The binder covers a mostly helical surface on component IIA of the mannose-specific PTS system from Lacticaseibacillus paracasei. Methionine and isoleucine side chains make part of this surface hydrophobic, and a tyrosine, a glutamine and several charged residues lie alongside them. All structures and outcomes here are computed predictions, and none has been tested in the laboratory.

Target sequence: MGNSNKREPWIILVSHGHMAKEVLASAEMIMGKLKEVKTFSLIEGESPEKLIHQMMASLRDAPENSIILVDLLGGTPSNVISKIASQHDYAVVTGLNLGMLIEAEMLRYQNKDNDPRQVAEKLVESGKKGIVDLKKRLAETSIEEGEL

Starting binder, an 85-residue minibinder: MSKEDRKLLKEAYKELLDYFKKYAGTSDELIKAYKEFKKNNESPKILKGKIYRLFREEVMGKIPEEEKEKAKKEFNKIMKKVSNI

In silico complex, binder last:
């Protein structure tokens, strides 16, 4: 009946360079130390095959409902993830940013058995929601406040 | 942030004060986090992130294992009210 003994989903961050590590550090300023978060970096001068092997070795034990966040759509990290994730039911989202990672941690804690499609949709929306033209937003707010 | 969103966050905050009191005692850090959120015009996402940290550290880290599922359900019910903010 209950399968509540499943391990917590992992969060896996993949980026060109050290972006993944630094986004994690930024999230930890707000949320404290995050457990079961793995980072992988494509480093200049290193082959994509090295990244693939590192990820496959590390992810061998990843829970089925794990979440992968990748810096950009279409690039070596994204292509590597497509190859690795094709045999698993992971949520995989591109466009890694701080707001998306904060949301992933909250979602991971709320429900271990969430449908990966629903998780991915929520992460895309959350990642986009924090991206605005700030000057335009402030101009709209000033108009509303002055309408009396 | 909309007027309705501000109301929902304030209501959730009041529920969280009672929740923390029930499981861990008065949370000075929760009070501080909400005060900073209002004073500094912080993003709701930052406030929610701090709330999850405090729930993890002050409640889940301190209560008996057999109480954790109940406490987690109650916390998630409160936070669901502001999940889209």
């Amino acid at each position: 009946m209950g399968n509540s003994n499943k391990r917590e989903p992992w969060i896996i961050l993949v980026s060109h360079g050290h972006m993944a590590k630094e986004v994690l550090a930024s999230a930890e300023m707000i949320m404290g130390k995050l457990k079961e978060v793995k980072t992988f970096s494509l480093i200049e001068g290193e082959s994509p095959e090295k990244l693939i092997h590192q990820m496959m070795a590390s992810l061998r034990d990843a829970p089925e409902n794990s979440i992968i966040l990748v810096d950009l759509l279409g690039g070596t990290p994204s292509n590597v993830i497509s190859k690795i994730a094709s045999q698993h039911d992971y949520a995989v989202v591109t466009g890694l940013n701080l707001g998306m990672l904060i949301e992933a941690e909250m979602l991971r804690y709320q429900n271990k058995d969430n449908d990966p499609r629903q998780v991915a949709e929520k992460l895309v929306e959350s990642g986009k929601k924090g991206i605005v033209d700030l000057k335009k937003r402030l101009a709209e707010t000033s108009i509303e406040e002055g309408e009396l | 942030m909309s007027k309705e969103d501000r109301k929902l966050l304030k209501e959730a905050y009041k529920e969280l004060l009672d929740y923390f009191k029930k499981y861990a005692g008065t949370s000075d850090e929760l009070i501080k986090a909400y005060k900073e959120f209002k004073k500094n015009n912080e993003s709701p996402k930052i406030l929610k992130g701090k709330i999850y940290r405090l729930f993890r550290e002050e409640v889940m880290g301190k209560i008996p294992e057999e109480e954790k599922e109940k406490a987690k359900k109650e916390f998630n019910k409160i936070m669901k009210k502001v999940s889209n903010i």

The starting binder meets the target mainly through its third helix, which reaches Ile30 to Gly32 and the stretch from Gly99 to Gln110 on the target. Its fourth helix lies against target Tyr109 and Gln110, and its tail reaches target Lys129. Each variant carries replacements in the binder and is compared with the reference, the best design up to that point.

## Variant 1: positions 8 and 76

Replacing leucine 8 with isoleucine and asparagine 76 with valine gives a variant that scores above the starting design. Asn76 rests against target Gln110, whereas Val76 also reaches target Tyr109, and binder Tyr52 gains contact with target Met31. Position 8 has no lasting contact in either form. The wider packing may help, though the effects of the replacements cannot be separated. This variant becomes the reference.

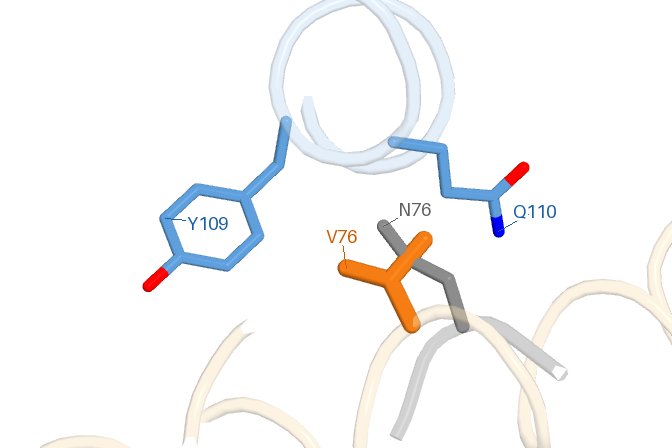
Asparagine 76 to valine beside target Tyr109 and Gln110, with the old side chain in gray, the new one in orange and target residues in blue. Throughout, dashed lines are the polar contacts of just the one model drawn; the text goes by what most predictions agree on, which may be fewer bonds.

## Variant 2: positions 45 and 84

Lysine 45 to valine, together with asparagine 84 to tyrosine, is predicted to stabilize the complex. Val45 keeps the lysine's contact with target Ile102 but gives up target Gly99, the salt bridge to Glu103 and the hydrogen bond to Ser126. Tyr84 loses a hydrogen bond to target Lys122, while its backbone still holds Lys129. A compact hydrophobic group may suit Ile102 better than a flexible, charged one. Both replacements are carried forward.

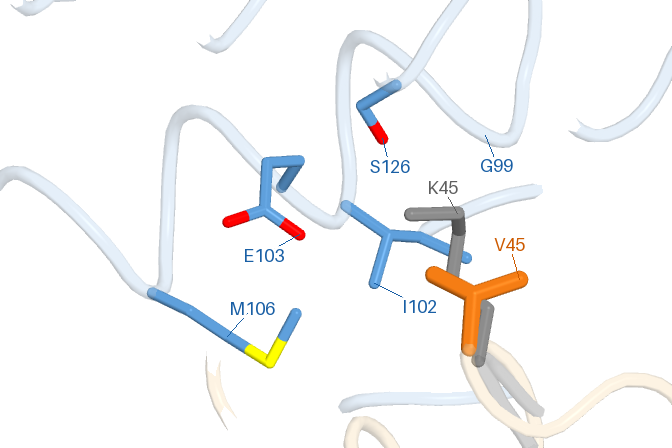
Lysine 45 to valine, with target Gly99, Ile102, Glu103, Met106 and Ser126.

## Variant 3: positions 50, 76 and 85

With lysine 50 to glutamate, valine 76 to asparagine and isoleucine 85 to leucine, the design scores far below the reference. Asn76 hydrogen bonds to the backbone of target Gln110 but leaves Tyr109, and binder Lys80 loses Gln110. Leu85 no longer makes the backbone hydrogen bond to target Lys129. Position 50 only grazes target Ile30 with either charge. The losses are too scattered to assign to one replacement.

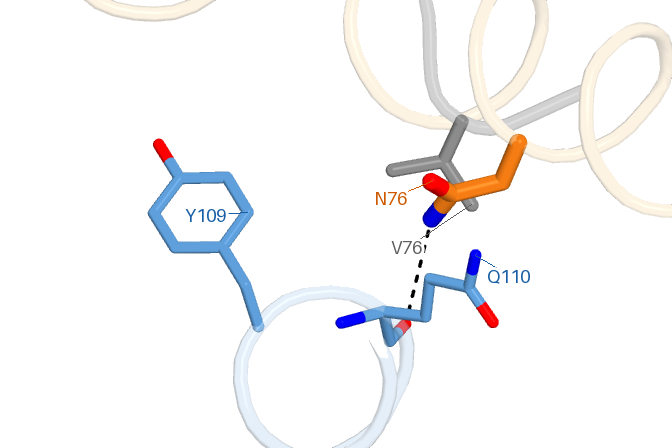
Valine 76 to asparagine, next to target Tyr109 and Gln110.

## Variant 4: positions 52, 53 and 85

Tyrosine 52 to tryptophan, arginine 53 to lysine and isoleucine 85 to valine are together predicted to destabilize the complex greatly. Trp52 still covers target Met31, Met106 and Tyr109, but loses the hydrogen bond to Gln110. Lys53 stays against target Met31 and Gly32 without arginine's bond to the Met29 backbone, and Val85 drops the bond to target Lys129. Binder Lys48 gains a salt bridge with target Glu103, but similar packing apparently cannot substitute for the lost hydrogen bonds.

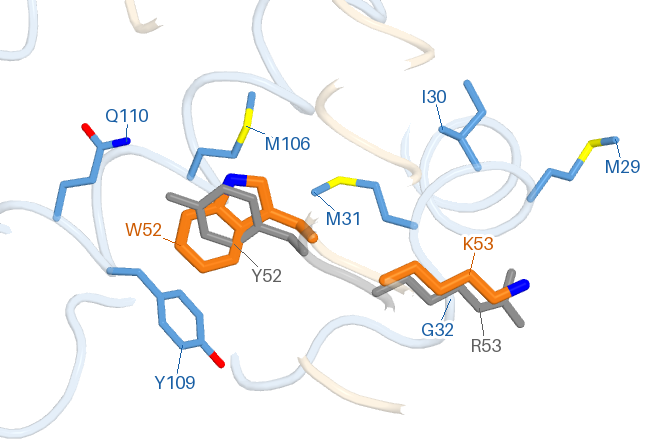
Tyrosine 52 to tryptophan and arginine 53 to lysine, with target Met29 to Gly32, Met106, Tyr109 and Gln110.

## Variant 5: positions 72 and 85

The variant with lysine 72 to tryptophan and isoleucine 85 to arginine scores well below the reference. Trp72 removes a positive charge near target Lys112 and touches target Met1 as well as Tyr109, while Arg85 retains the backbone bond to target Lys129. However, binder Tyr52 loses target Met31 and binder Val76 loses target Tyr109. The bulky ring may disturb its neighbours, or the arginine may sit poorly near Lys129.

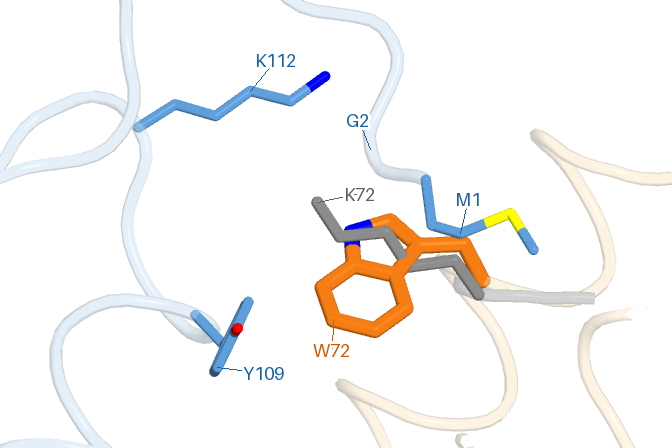
Lysine 72 to tryptophan, among target Met1, Gly2, Tyr109 and Lys112.

## Variant 6: positions 1 and 52

Changing methionine 1 to tryptophan and tyrosine 52 to valine is predicted to destabilize the complex severely. Val52 retains target Met31 and Met106 but no longer reaches Tyr109 or Gln110. Binder Arg53 and Ile85 also lose their hydrogen bonds to target Met29 and Lys129. Binder Trp1 and Asp5 now engage Lys129, but these and other gains do not compensate. Valine is probably too short to span the centre of the site.

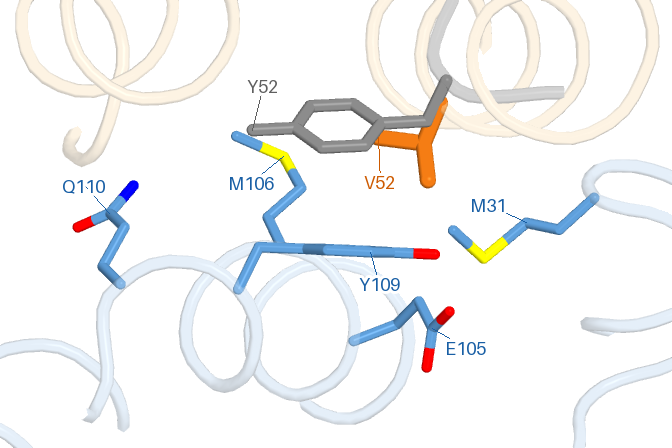
Tyrosine 52 to valine, with target Met31, Glu105, Met106, Tyr109 and Gln110.

## Variant 7: positions 49, 50 and 52

Glycine 49 to asparagine, lysine 50 to methionine and tyrosine 52 to phenylalanine yield a design that scores far below the reference. It has no reliably predicted placement on the target. In the reference, binder Gly49 lies close to target Ile30, Met31, Ile102 and Met106, so a side chain there may not fit. Phenylalanine also lacks the hydroxyl that lets tyrosine form a side-chain hydrogen bond.

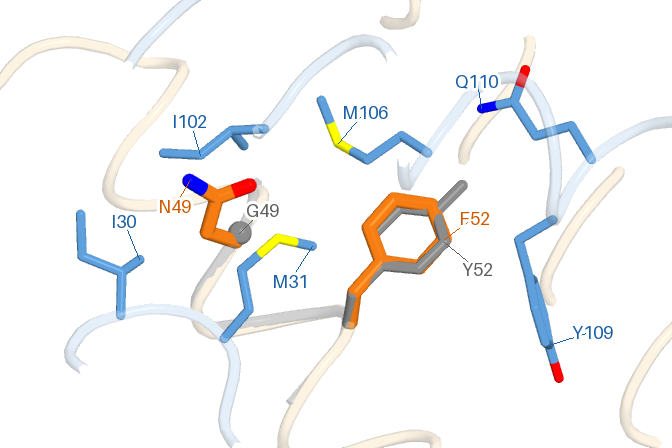
Tyrosine 52 to phenylalanine and glycine 49 to asparagine, laid onto the reference pose near target Ile30, Met31, Ile102, Met106, Tyr109 and Gln110.

## Variant 8: positions 19, 55 and 56

With tyrosine 19 to methionine, phenylalanine 55 to histidine and arginine 56 to methionine, the design scores above the reference. His55 keeps a ring against target Tyr109 and adds a hydrogen bond to it. Met56 trades arginine's salt bridge with target Glu105 for packing on Tyr109. Binder Tyr52 switches its hydrogen bond from target Gln110 to Glu105, and binder Lys48 leaves target Met106 to pair with Glu103. Position 19 stays off the interface.

A plausible reading is that Tyr109 is better enclosed while Glu105 finds a new partner. All three replacements enter the reference.

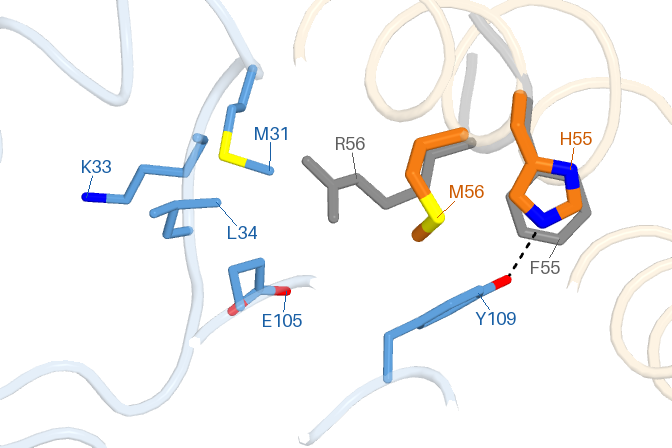
Arginine 56 to methionine and phenylalanine 55 to histidine, with target Met31, Lys33, Leu34, Glu105 and Tyr109.

## Variant 9: positions 75 and 84

Phenylalanine 75 to histidine, paired with tyrosine 84 to lysine, is predicted to destabilize the complex greatly. The binder's position becomes uncertain, so new contacts cannot be read. Phe75 lies against target Tyr109 in the reference, where a more polar ring may fit less well. Lys84 could also bring a repelling charge near target Lys129.

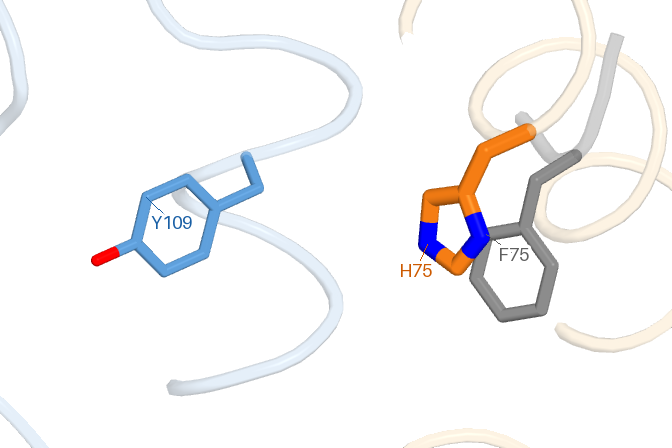
Phenylalanine 75 to histidine, beside target Tyr109.

## Variant 10: positions 45 and 55

The combination of valine 45 to arginine and histidine 55 to phenylalanine scores far below the reference. Arg45 lies against target Gly99 and Ile102 and hydrogen bonds to Ser126, but Phe55 loses the bond to target Tyr109 and hardly meets it. Binder Tyr52 returns from target Glu105 to Gln110, and the salt bridge from binder Lys48 to target Glu103 disappears. The polar arrangement gained in variant 8 is undone, which may outweigh arginine's new bonds.

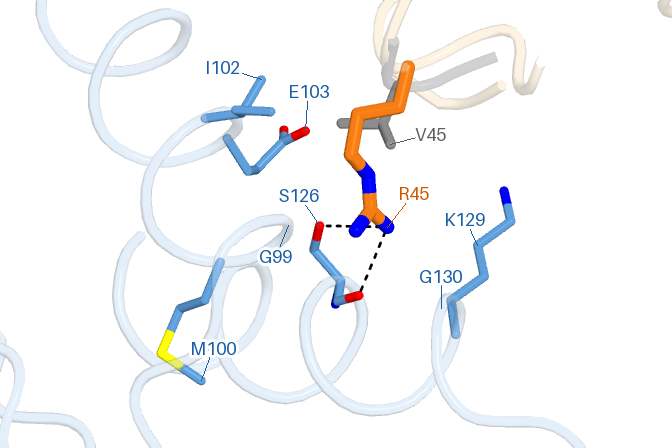
Valine 45 to arginine, with target Gly99, Ile102, Glu103, Ser126 and Lys129 among the residues drawn.

## Variant 11: positions 53 and 79

A large predicted destabilization follows arginine 53 to asparagine and methionine 79 to valine. No dependable binding arrangement emerges. In the reference, Arg53 runs along target Met31 and Gly32 and bonds to the Met29 backbone, while Met79 rests on target Met106. Both new side chains are shorter and may fail to reach these partners.

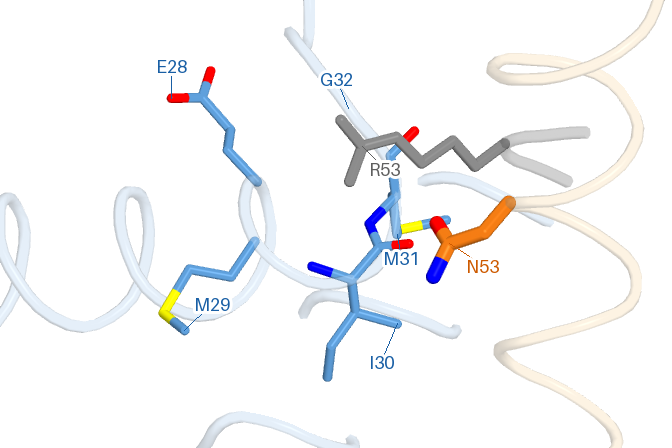
Arginine 53 to asparagine, superimposed on the reference pose beside target Glu28 to Gly32.

## Variant 12: positions 50 and 52

Lysine 50 to serine with tyrosine 52 to leucine scores far below the reference. The model cannot place this binder with confidence. Lys50 merely brushes target Ile30, whereas Tyr52 contacts target Met31, Met106 and Tyr109 and hydrogen bonds to Glu105. Losing the tyrosine is the likelier cause, since leucine offers neither its ring nor its hydroxyl.

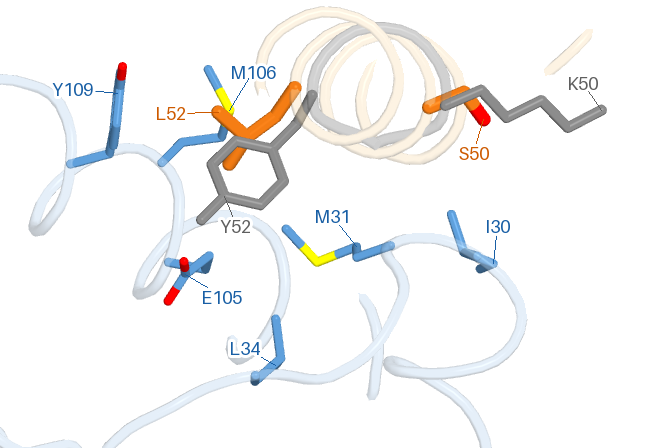
Tyrosine 52 to leucine and lysine 50 to serine, with target Ile30, Met31, Leu34, Glu105, Met106 and Tyr109.

## Variant 13: positions 60 and 84

Replacing methionine 60 with leucine and tyrosine 84 with arginine is predicted to destabilize the complex strongly. Position 60 still only skims target Tyr109, and position 84 keeps its backbone bond to target Lys129, so the contacts do not explain the drop. Charge repulsion near Lys129 is one possibility, as in variant 9.

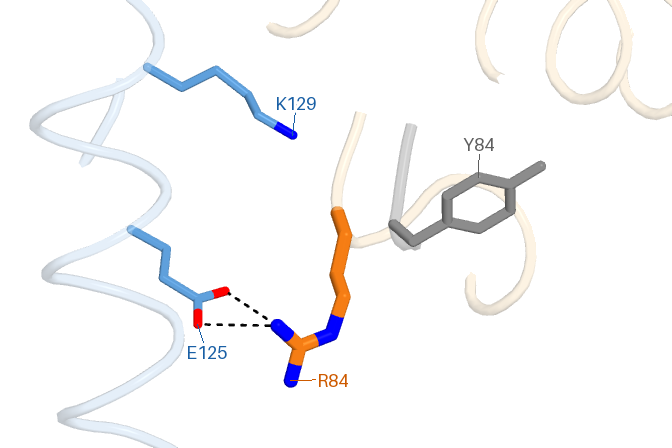
Tyrosine 84 to arginine, near target Glu125 and Lys129.

## Variant 14: positions 76 and 84

With valine 76 to asparagine and tyrosine 84 to asparagine, the design scores about level with the reference. Asn76 here touches both target Tyr109 and Gln110, and Asn84 adds a hydrogen bond to target Lys122 while keeping Lys129. Target Met106 loses binder Tyr52 and Met79 but gains Lys48. Both starting residues thus seem acceptable here, which hints that their partner replacements mattered more in variants 1 and 2. The reference is unchanged.

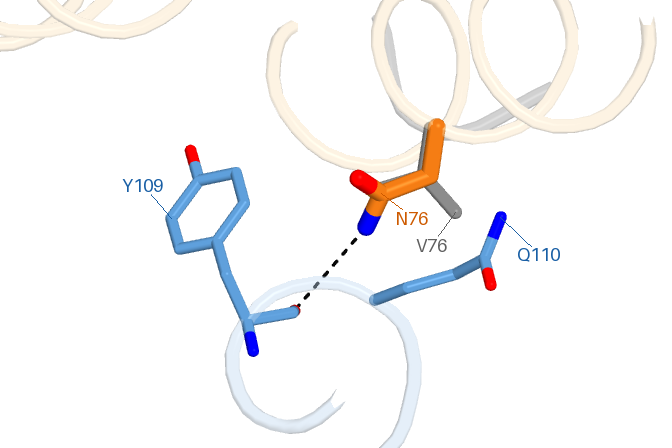
Valine 76 to asparagine, against target Tyr109 and Gln110.

## Variant 15: positions 53, 83 and 84

Arginine 53 to glutamate, serine 83 to asparagine and tyrosine 84 to phenylalanine produce a variant that scores far below the reference. Its placement is too uncertain to show contacts. Glutamate cannot donate the hydrogen bond that arginine makes to the backbone of target Met29, and its charge may clash with target Glu28. The tail replacements could also contribute.

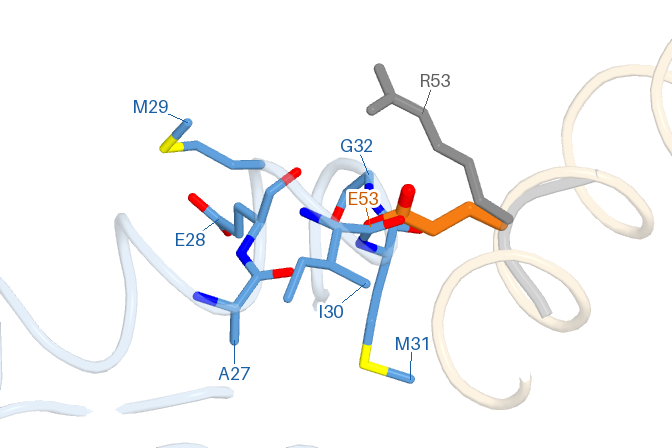
Arginine 53 to glutamate, overlaid on the reference pose next to target Ala27 to Gly32.

## Variant 16: positions 45, 50 and 76

Valine 45 to alanine, lysine 50 to arginine and valine 76 to proline are predicted to destabilize the complex. Ala45 makes only faint contact with target Gly99 and Ile102, and position 50 remains peripheral. Binder Pro76, Lys72 and Phe75 all lose target Tyr109, and binder Tyr84 loses Lys129. Proline probably distorts the fourth helix, and new contacts from binder Met79, Val82 and Ser83 do not make up the difference.

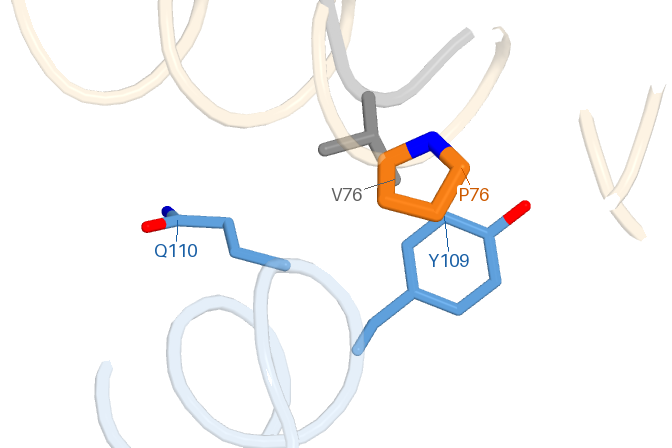
Valine 76 to proline, with target Tyr109 and Gln110.

## Variant 17: positions 45 and 83

The design with valine 45 to alanine and serine 83 to aspartate scores far below the reference. Alanine again seems too small to pack on target Ile102. Asp83 hydrogen bonds to target Gln110, which binder Lys80 leaves, but it also places a negative charge near target Glu103. That repulsion may explain why the drop is larger than in variant 16.

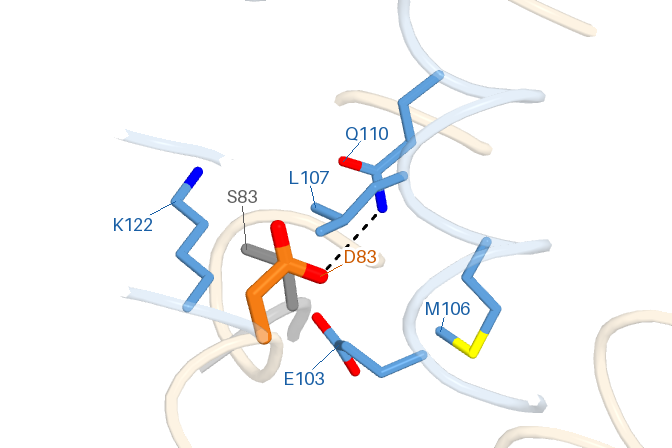
Serine 83 to aspartate, among target Glu103, Met106, Leu107, Gln110 and Lys122.

## Variant 18: positions 45, 75 and 80

With valine 45 to glutamine, phenylalanine 75 to tyrosine and lysine 80 to aspartate, the variant scores below the reference. Gln45 abandons target Ile102 and Glu103 for a hydrogen bond to the Ser126 backbone. Tyr75 stays on target Tyr109, and Asp80 bonds to target Gln110 and pairs with Lys112. Meanwhile, binder Lys48 loses its salt bridge, and binder Tyr52 and Val76 lose target Met106 and Tyr109 respectively. Polar gains at the edge seem not to repay losses at the centre.

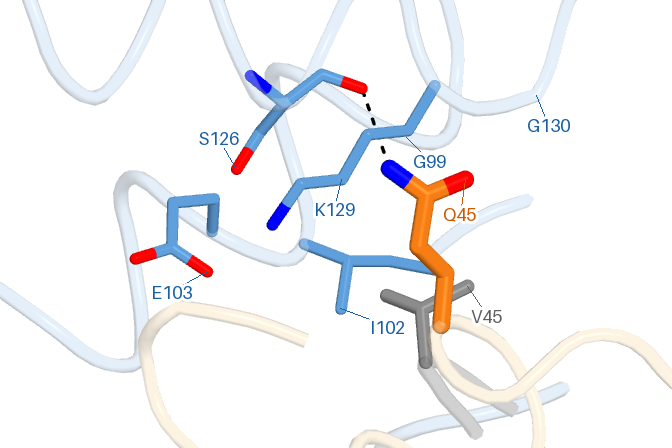
Valine 45 to glutamine, with target Gly99, Ile102, Glu103, Ser126, Lys129 and Gly130.

## What the predictions favor

The best design is variant 8, which scores far above the start and has a confidently predicted interface. It carries Ile8, Met19, Val45, His55, Met56, Val76 and Tyr84.

Final binder sequence: MSKEDRKILKEAYKELLDMFKKYAGTSDELIKAYKEFKKNNESPVILKGKIYRLHMEEVMGKIPEEEKEKAKKEFVKIMKKVSYI

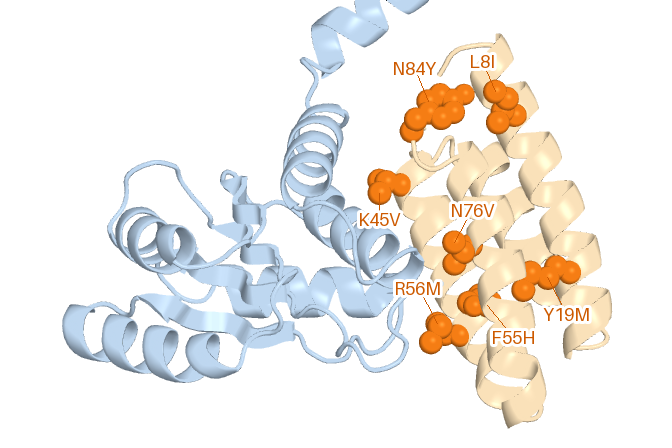
The final complex, with the target in pale blue, the binder in pale orange and side chains that differ from the start as orange spheres.

Every variant combines replacements, so preferences at single positions are inferences. At the centre, the predictions favor tyrosine at binder position 52, spanning target Met31, Met106 and Tyr109 and bonding to Glu105. They also favor arginine at 53, which reaches the backbone of target Met29. Every variant that changes either scores far below its reference.

Target Tyr109 is best surrounded by binder His55, which adds a hydrogen bond, and by Met56, Lys72, Phe75 and residue 76, where valine or asparagine serves. Compact, hydrophobic Val45 suits target Ile102, binder Lys48 balances target Glu103, and binder Met79 covers target Met106. The tail holds target Lys129 through its backbone, with tyrosine or asparagine at 84 and isoleucine at 85 preferred.

The predictions argue against alanine or long polar side chains at binder position 45, proline at 76, a negative charge at 83 and positive charges at 84 or 85. Glycine at 49 is probably best left alone. Throughout, new bonds at the rim tend not to pay when the central packing and hydrogen bonds are disturbed.